Nanobody substitutions against an Anaerobacillus DUF3006 protein

A valine on one of the target's strands is the landmark of this site: the starting nanobody meets it with both nonpolar side chains and a backbone hydrogen bond. The target is a DUF3006 domain-containing protein from Anaerobacillus. Every structure here is computed, and every outcome reflects a predicted interface rather than a measured affinity.

Target sequence: MLDIMKAVIDRFVDGELAVLLVGEEEKEYNVPIKDLPQGAKEGSIVNVTITDGTIVALQLLLEETNAQQNRMNEKLNQLKSRKRSNFKRN

Starting nanobody: QVQLVESGGGLVQAGGSLRLSCAASGFTFSGRLTAWYRQAPGKQRELVAAIDDRGDTGYADFVKGRFTISRGNAKNTVYLQMNSLSVEDTAVYYCATSSKRALSDGNAYWGQGTQVTVSS

The predicted pose of the binder on its target:
């Protein structure tokens, strides 16, 4: 059985591996960075195909990745504008 | 030389069926993941179905049991049987394969595509 699921790229490790959180249970999979789709980065949402515990296909989901990044940027801008007057910069 | 040729597209009424074929030239599908993708105007190309070298299959959630991917006996043709078609299935359908360990948009060999149009 080939499973087709969504994953998030959680982090890069040692400059060689990416850790993906796959599916609703966020099971961790390691993927060599060289096997990632072009343009993938931490926080990217990817569609993965899995057989026997191994990822055999990856596709970057651009619309979902961009939508998630836009939501995070809007939240950060709101927080920055509320707090900026009271904090020193380091 | 590696070539993939899709065929079997066309115009069909909603509820109808089509059978797409992907013929390989210059290689066989042995040892390779082969997949069908589709792309509607203004949308990203999306995975529809995949078949591996053992004959194991997988389908995107939107397929909902309506499509079946299979491989021919000579391992140079992959099929997509599409049943219960709706307008939302209208797209150019591509088959793809890769010589790499994992198939991705950037390392795939693609055919020219075959248009599927579903009228209501």
């Amino acid at each position: 059985m080939l499973d087709i699921m969504k994953a998030v790229i959680d982090r890069f490790v040692d400059g060689e591996l990416a850790v993906l959180l796959v599916g609703e249970e966020e099971k961790e999979y390691n993927v060599p960075i060289k096997d990632l789709p072009q343009g993938a980065k931490e926080g990217s949402i990817v569609n993965v195909t899995i057989t026997d515990g191994t990822i055999v296909a990856l596709q970057l989901l651009l619309e979902e990745t961009n939508a998630q990044q836009n939501r995070m940027n809007e939240k950060l801008n709101q927080l920055k504008s509320r707090k900026r007057s009271n904090f020193k910069r380091n | 030389q590696v070539q993939l040729v899709e065929s079997g597209g066309g115009l069909v009424q909603a509820g109808g069926s089509l059978r797409l074929s992907c013929a390989a030239s210059g290689f066989t599908f042995s040892g390779r993941l082969t997949a069908w993708y589709r792309q509607a105007p203004g949308k990203q190309r999306e995975l529809v179905a995949a078949i591996d070298d053992r004959g194991d299959t997988g389908y995107a959630d939107f397929v909902k049991g309506r499509f079946t991917i299979s491989r021919g006996n000579a391992k140079n043709t992959v099929y997509l049987q599409m049943n219960s078609l709706s307008v939302e299935d209208t797209a150019v359908y591509y088959c793809a394969t890769s010589s790499k360990r994992a198939l991705s948009d950037g390392n795939a060999y693609w055919g020219q595509g075959t248009q599927v149009t579903v009228s209501s």

Residues are numbered sequentially along each chain, without an antibody numbering scheme. Each variant makes one substitution in the template, meaning the best design so far.

At the start, the binder's CDR3 loop lies against the target strand. Binder L103 pairs its backbone with target V56 and L58, while binder A102, along with L33 from CDR1, rests on V56. CDR2 gathers around target L2, and binder R54 forms a salt bridge with target D52. The binder's framework reaches target I4, Q59, L60 and L62.

1. Q: What does D105→N do in the binder's CDR3? A: The predicted effect is strongly negative. The aspartate only grazes target L58 and Q59, yet with asparagine the nanobody has no reliable placement on the target. The two side chains are similar in size, so the lost charge may matter, but the sparse contacts do not explain so large a drop.

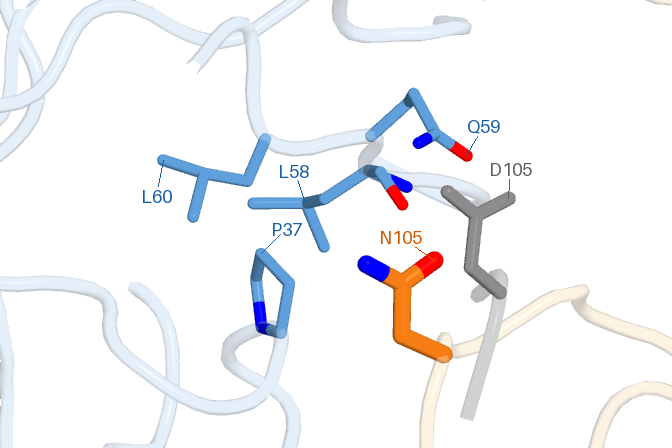
Binder D105→N beside target P37, L58, Q59 and L60, with the old side chain gray, the new one orange and target residues blue. These views use one predicted model apiece and draw its polar contacts as dashes; the text follows the consensus of the predictions, so the two can differ.

2. Q: How does L103→N, also in CDR3, fare? A: Its predicted effect is negative. The leucine lies against target A57 while its backbone hydrogen-bonds to V56 and L58. The asparagine variant cannot be positioned with confidence. Asparagine could make the same backbone bonds, so the likelier loss is leucine's nonpolar bulk beside the strand.

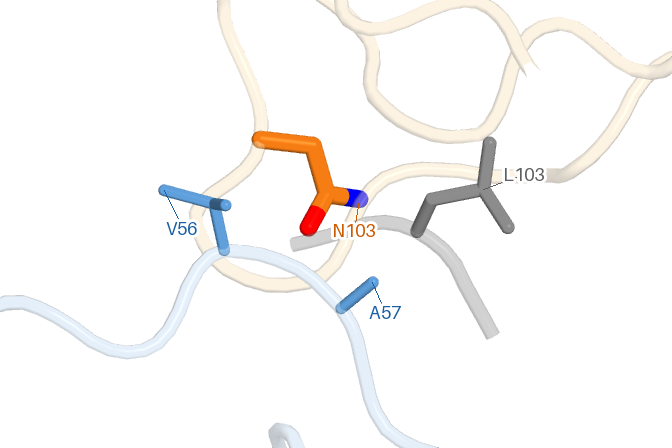
Binder L103→N, overlaid on the template's pose, with target V56 and A57.

3. Q: What happens with D105→S in CDR3? A: This substitution has a strongly negative predicted effect. Where aspartate sits lightly against target L58 and Q59, serine leaves the arrangement of the complex uncertain. Both neutral, polar replacements do badly, which suggests that the carboxylate itself is useful, although the template shows no charged partner for it.

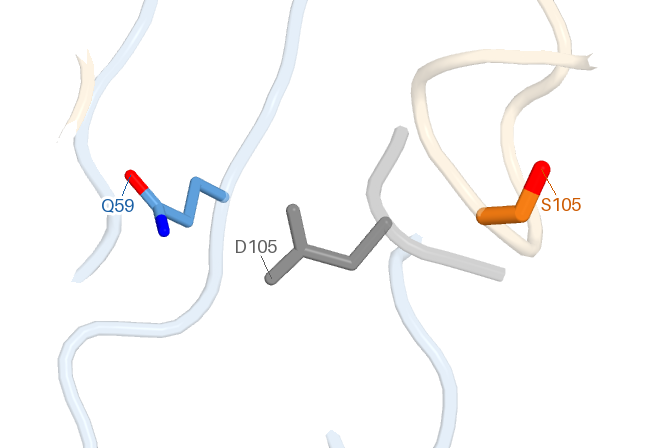
Binder D105→S, overlaid on the template's pose, with target Q59.

4. Q: What comes of A102→W, which puts an aromatic ring in CDR3? A: The predicted effect is negative. Alanine's methyl group rests on target V56, whereas the tryptophan variant yields no dependable model of the complex. The broad, rigid ring may be a poor fit for the space beside the strand.

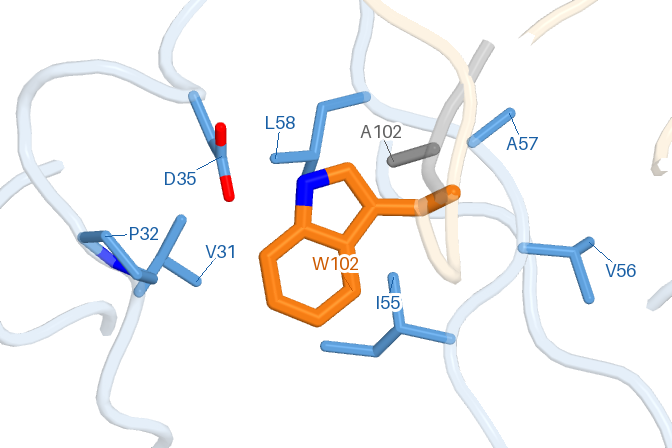
Binder A102→W among target V31, P32, D35 and I55 through L58.

5. Q: In the binder's CDR2, what does T57→P do? A: It is strongly negative in the prediction. The threonine's backbone hydrogen-bonds to that of target L2, and with proline no clear binding geometry emerges. Proline lacks an amide hydrogen and restricts backbone angles, either of which could upset this pairing.

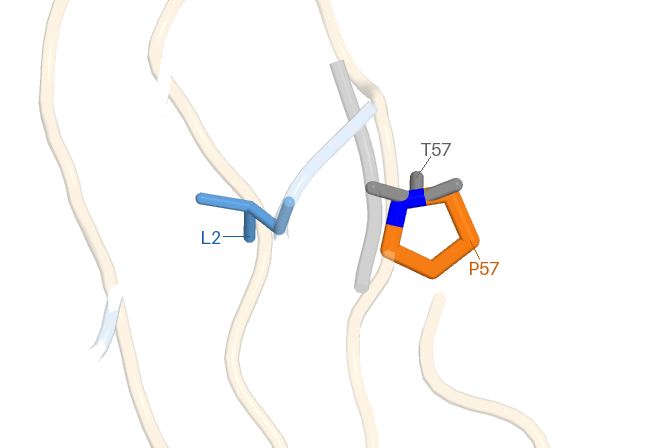
Binder T57→P next to target L2.

6. Q: And T57→V at the same position? A: Here the predicted effect is negative. Valine resembles threonine in shape and could in principle keep the backbone bond to target L2, but the variant's placement is unreliable. Threonine's hydroxyl, which valine and proline both lack, may help hold the loop in shape.

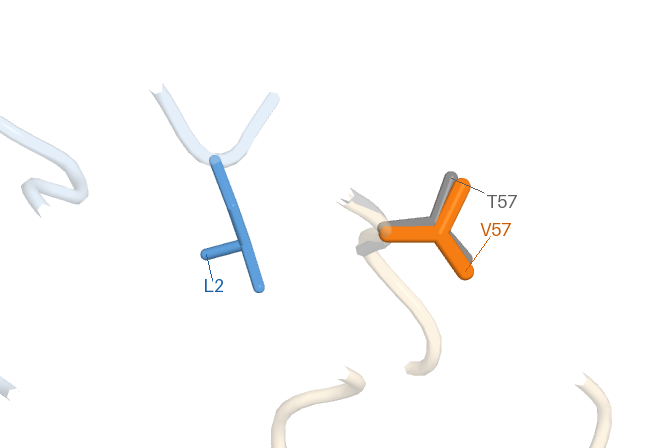
Binder T57→V next to target L2.

7. Q: What follows from adding a methyl group to CDR2 with G58→A? A: A large negative effect is predicted. Glycine just brushes target L2 and I4, and the alanine variant finds no convincing position on the target. A side chain here may crowd the neighbouring backbone pairing, or the loop may need glycine's conformational freedom.

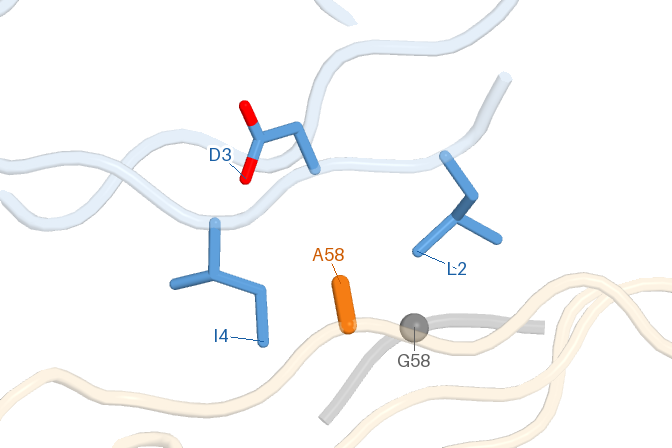
Binder G58→A beside target L2, D3 and I4.

8. Q: How does the binder respond to D52→I in its CDR2? A: The predicted effect is strongly negative. The aspartate sits against target L2, and although isoleucine might seem a natural partner for leucine, the resulting model is too uncertain to show contacts. Aspartate may support the CDR2 turn, as it often does in loops, but the target contacts do not settle this.

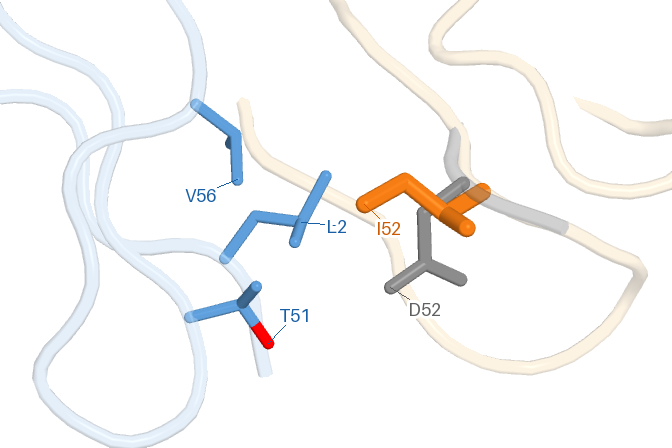
Binder D52→I, overlaid on the template's pose, with target L2, T51 and V56.

9. Q: What about D56→M, further along CDR2? A: The prediction is negative. This aspartate also leans on target L2, and with methionine the complex is poorly defined. A long, flexible, nonpolar side chain may suit this part of the loop less well than a short polar one, even with a leucine nearby.

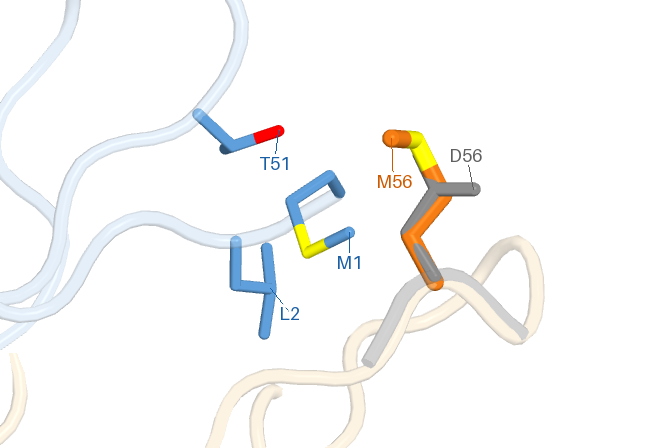
Binder D56→M near target M1, L2 and T51.

10. Q: Back in CDR3, what does R101→N change? A: It has a negative predicted effect. Arginine makes only glancing contact with target P32, D35 and V56, and the asparagine variant has no trustworthy placement. Losing a long, positively charged side chain near the acidic D35 plausibly removes an electrostatic attraction.

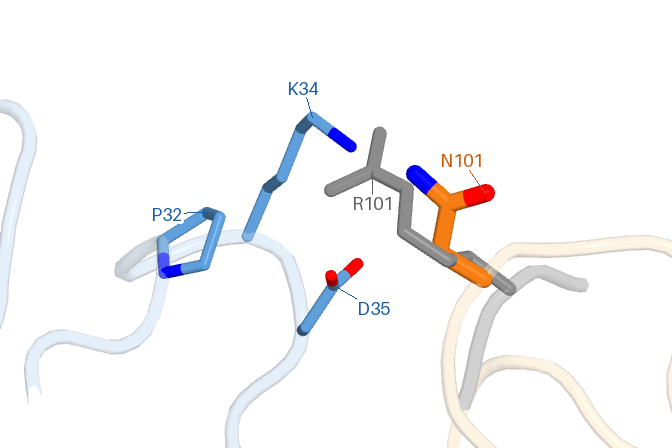
Binder R101→N near target P32, K34 and D35.

11. Q: How does S104→V in CDR3 turn out? A: The predicted effect is large and negative, so the starting design is still the template. Serine scarcely reaches target L58, and with valine the binding geometry is unresolved. So light a contact does not explain the result, though the loop may depend on a hydroxyl at this position.

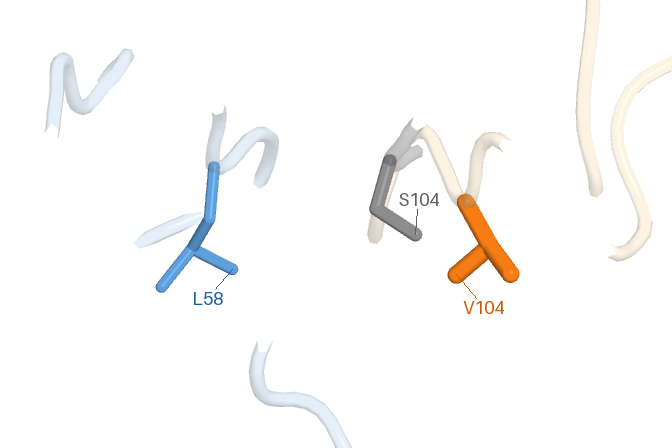
Binder S104→V, overlaid on the template's pose, with target L58.

12. Q: What does A102→I do in CDR3? A: The predicted effect is strongly positive, and this variant becomes the template. Alanine touches only target V56, while isoleucine spreads across D35, I55, V56, A57 and L58. A medium-sized, branched side chain appears to fill a largely nonpolar space that alanine leaves open and tryptophan fits poorly. Burying such a surface away from water is generally favorable, provided the shapes match.

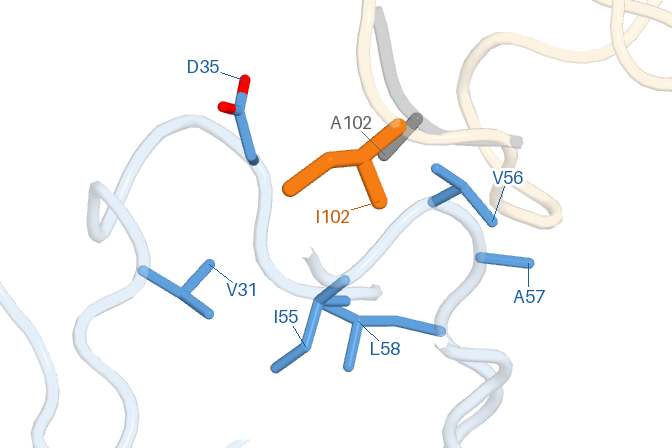
Binder A102→I among target V31, D35 and I55 through L58.

13. Q: What is the result of G106→D in CDR3? A: A positive effect is predicted, and D106 joins I102 in the template. Glycine has no consistent contact with the target. Aspartate settles against target P37 and hydrogen-bonds to the backbone of Q38. A short carboxylate is well suited to accepting a bond from an exposed backbone amide, and the gain probably comes from extending the interface onto this target loop.

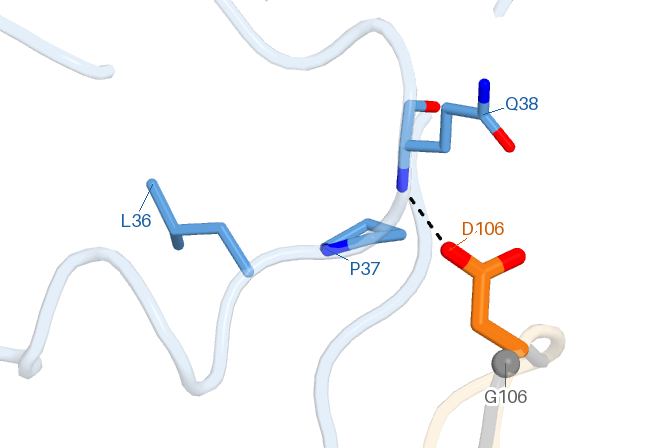
Binder G106→D beside target L36, P37 and Q38.

14. Q: How does S104→T in CDR3 compare with the template? A: Its predicted effect is positive, so T104 is carried forward. Serine only skims target L58, whereas threonine fits against both L58 and P37. Threonine adds a methyl group while keeping the hydroxyl, which may be why it fares differently from valine. The valine variant comes from an earlier template, however, so that comparison is indirect.

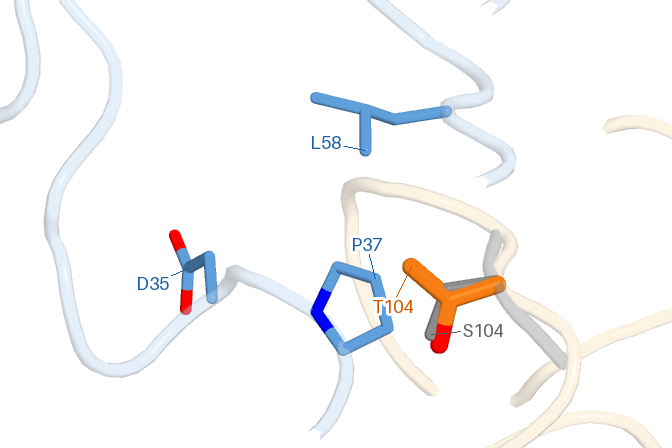
Binder S104→T beside target D35, P37 and L58.

15. Q: What happens when L103→V shortens a CDR3 side chain? A: The predicted effect is negative, and the template keeps leucine. Valine preserves the backbone bonds to target V56 and L58 and still touches A57, but neighbouring binder T104 loses its contact with target L58. Branching so close to the backbone may shift the loop. Together with the asparagine result, this suggests that leucine's shape and nonpolar character both matter.

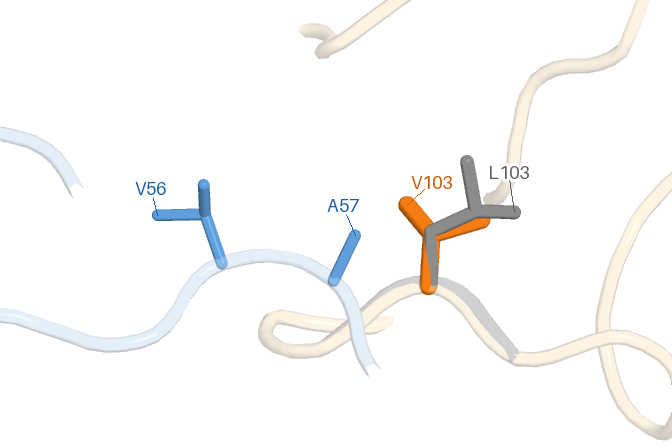
Binder L103→V against target V56 and A57.

16. Q: In CDR2, what does G58→S bring? A: The effect is predicted to be negative, so glycine stays. Unlike glycine, with its faint contacts, serine hydrogen-bonds to the backbone of target L2 and I4 and presses against L2, D3 and I4. Binder L33 also gains a contact with L2. However, binder D56 loses its contact with L2, and binder T57 loses its backbone bond to that residue. As with alanine, a side chain here seems to disturb the existing pairing, and the new contacts apparently do not compensate.

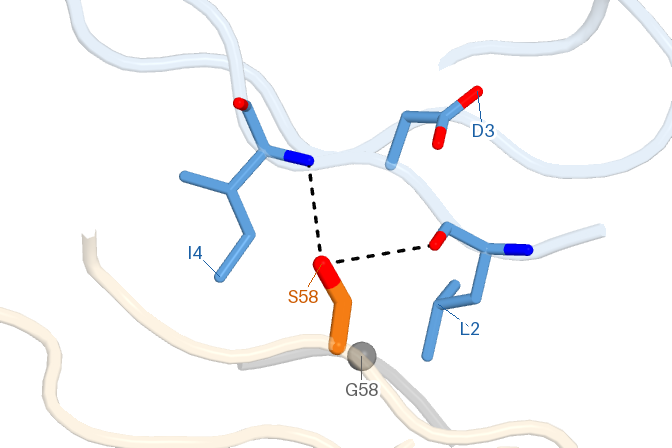
Binder G58→S beside target L2, D3 and I4.

17. Q: How does D56→T in CDR2 fare? A: The predicted effect is neutral, and the template is unchanged. Threonine keeps aspartate's contact with target L2 and also reaches M1, with no clear benefit. Set beside the methionine result, this suggests that a short polar side chain matters more here than a negative charge.

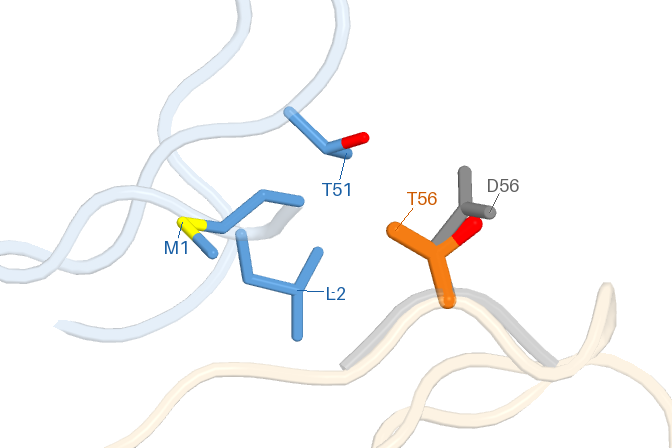
Binder D56→T near target M1, L2 and T51.

The best design overall carries A102→I, S104→T and G106→D, all in CDR3. It is predicted to be far better than the start, and its interface is modelled with confidence.

Final nanobody: QVQLVESGGGLVQAGGSLRLSCAASGFTFSGRLTAWYRQAPGKQRELVAAIDDRGDTGYADFVKGRFTISRGNAKNTVYLQMNSLSVEDTAVYYCATSSKRILTDDNAYWGQGTQVTVSS

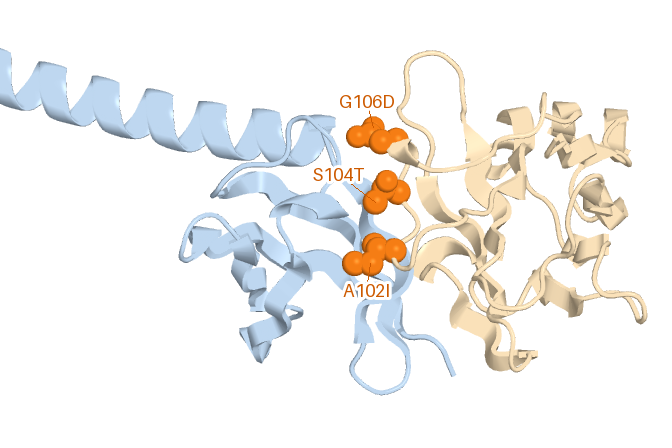
The whole final complex, with the target pale blue, the binder pale orange and the side chains from A102→I, S104→T and G106→D as orange spheres.

What does this target want from a binder? The predictions favor a CDR3 that pairs with the target strand and covers the surface beside it. In the final model, binder L103 supplies the backbone pairing with target V56 and L58, and the branched, nonpolar I102 lies over I55, V56 and A57. A small side chain with both methyl and hydroxyl suits binder position 104, against target P37 and L58.

Charged residues are favored on either side of this core. In the final model, binder R101 forms a salt bridge with target D35, despite the like charge of K34 nearby. Binder D105 hydrogen-bonds to target Q59, and binder D106 to the backbone of target Q38.

Around target L2, the predictions favor keeping CDR2 as it is: aspartate at 52, a short polar residue at 56, threonine at 57 and glycine at 58. Binder L33, Q44, R45, L47 and R54 also contact the target, but no variant tests them.

The predictions argue against tryptophan at binder position 102, asparagine or valine at 103, and removing the charge at 101 or 105. They also disfavor losing the hydroxyl at 57 or 104, making 52 or 56 hydrophobic, and adding a side chain at 58, where new contacts can come at the cost of the backbone pairing.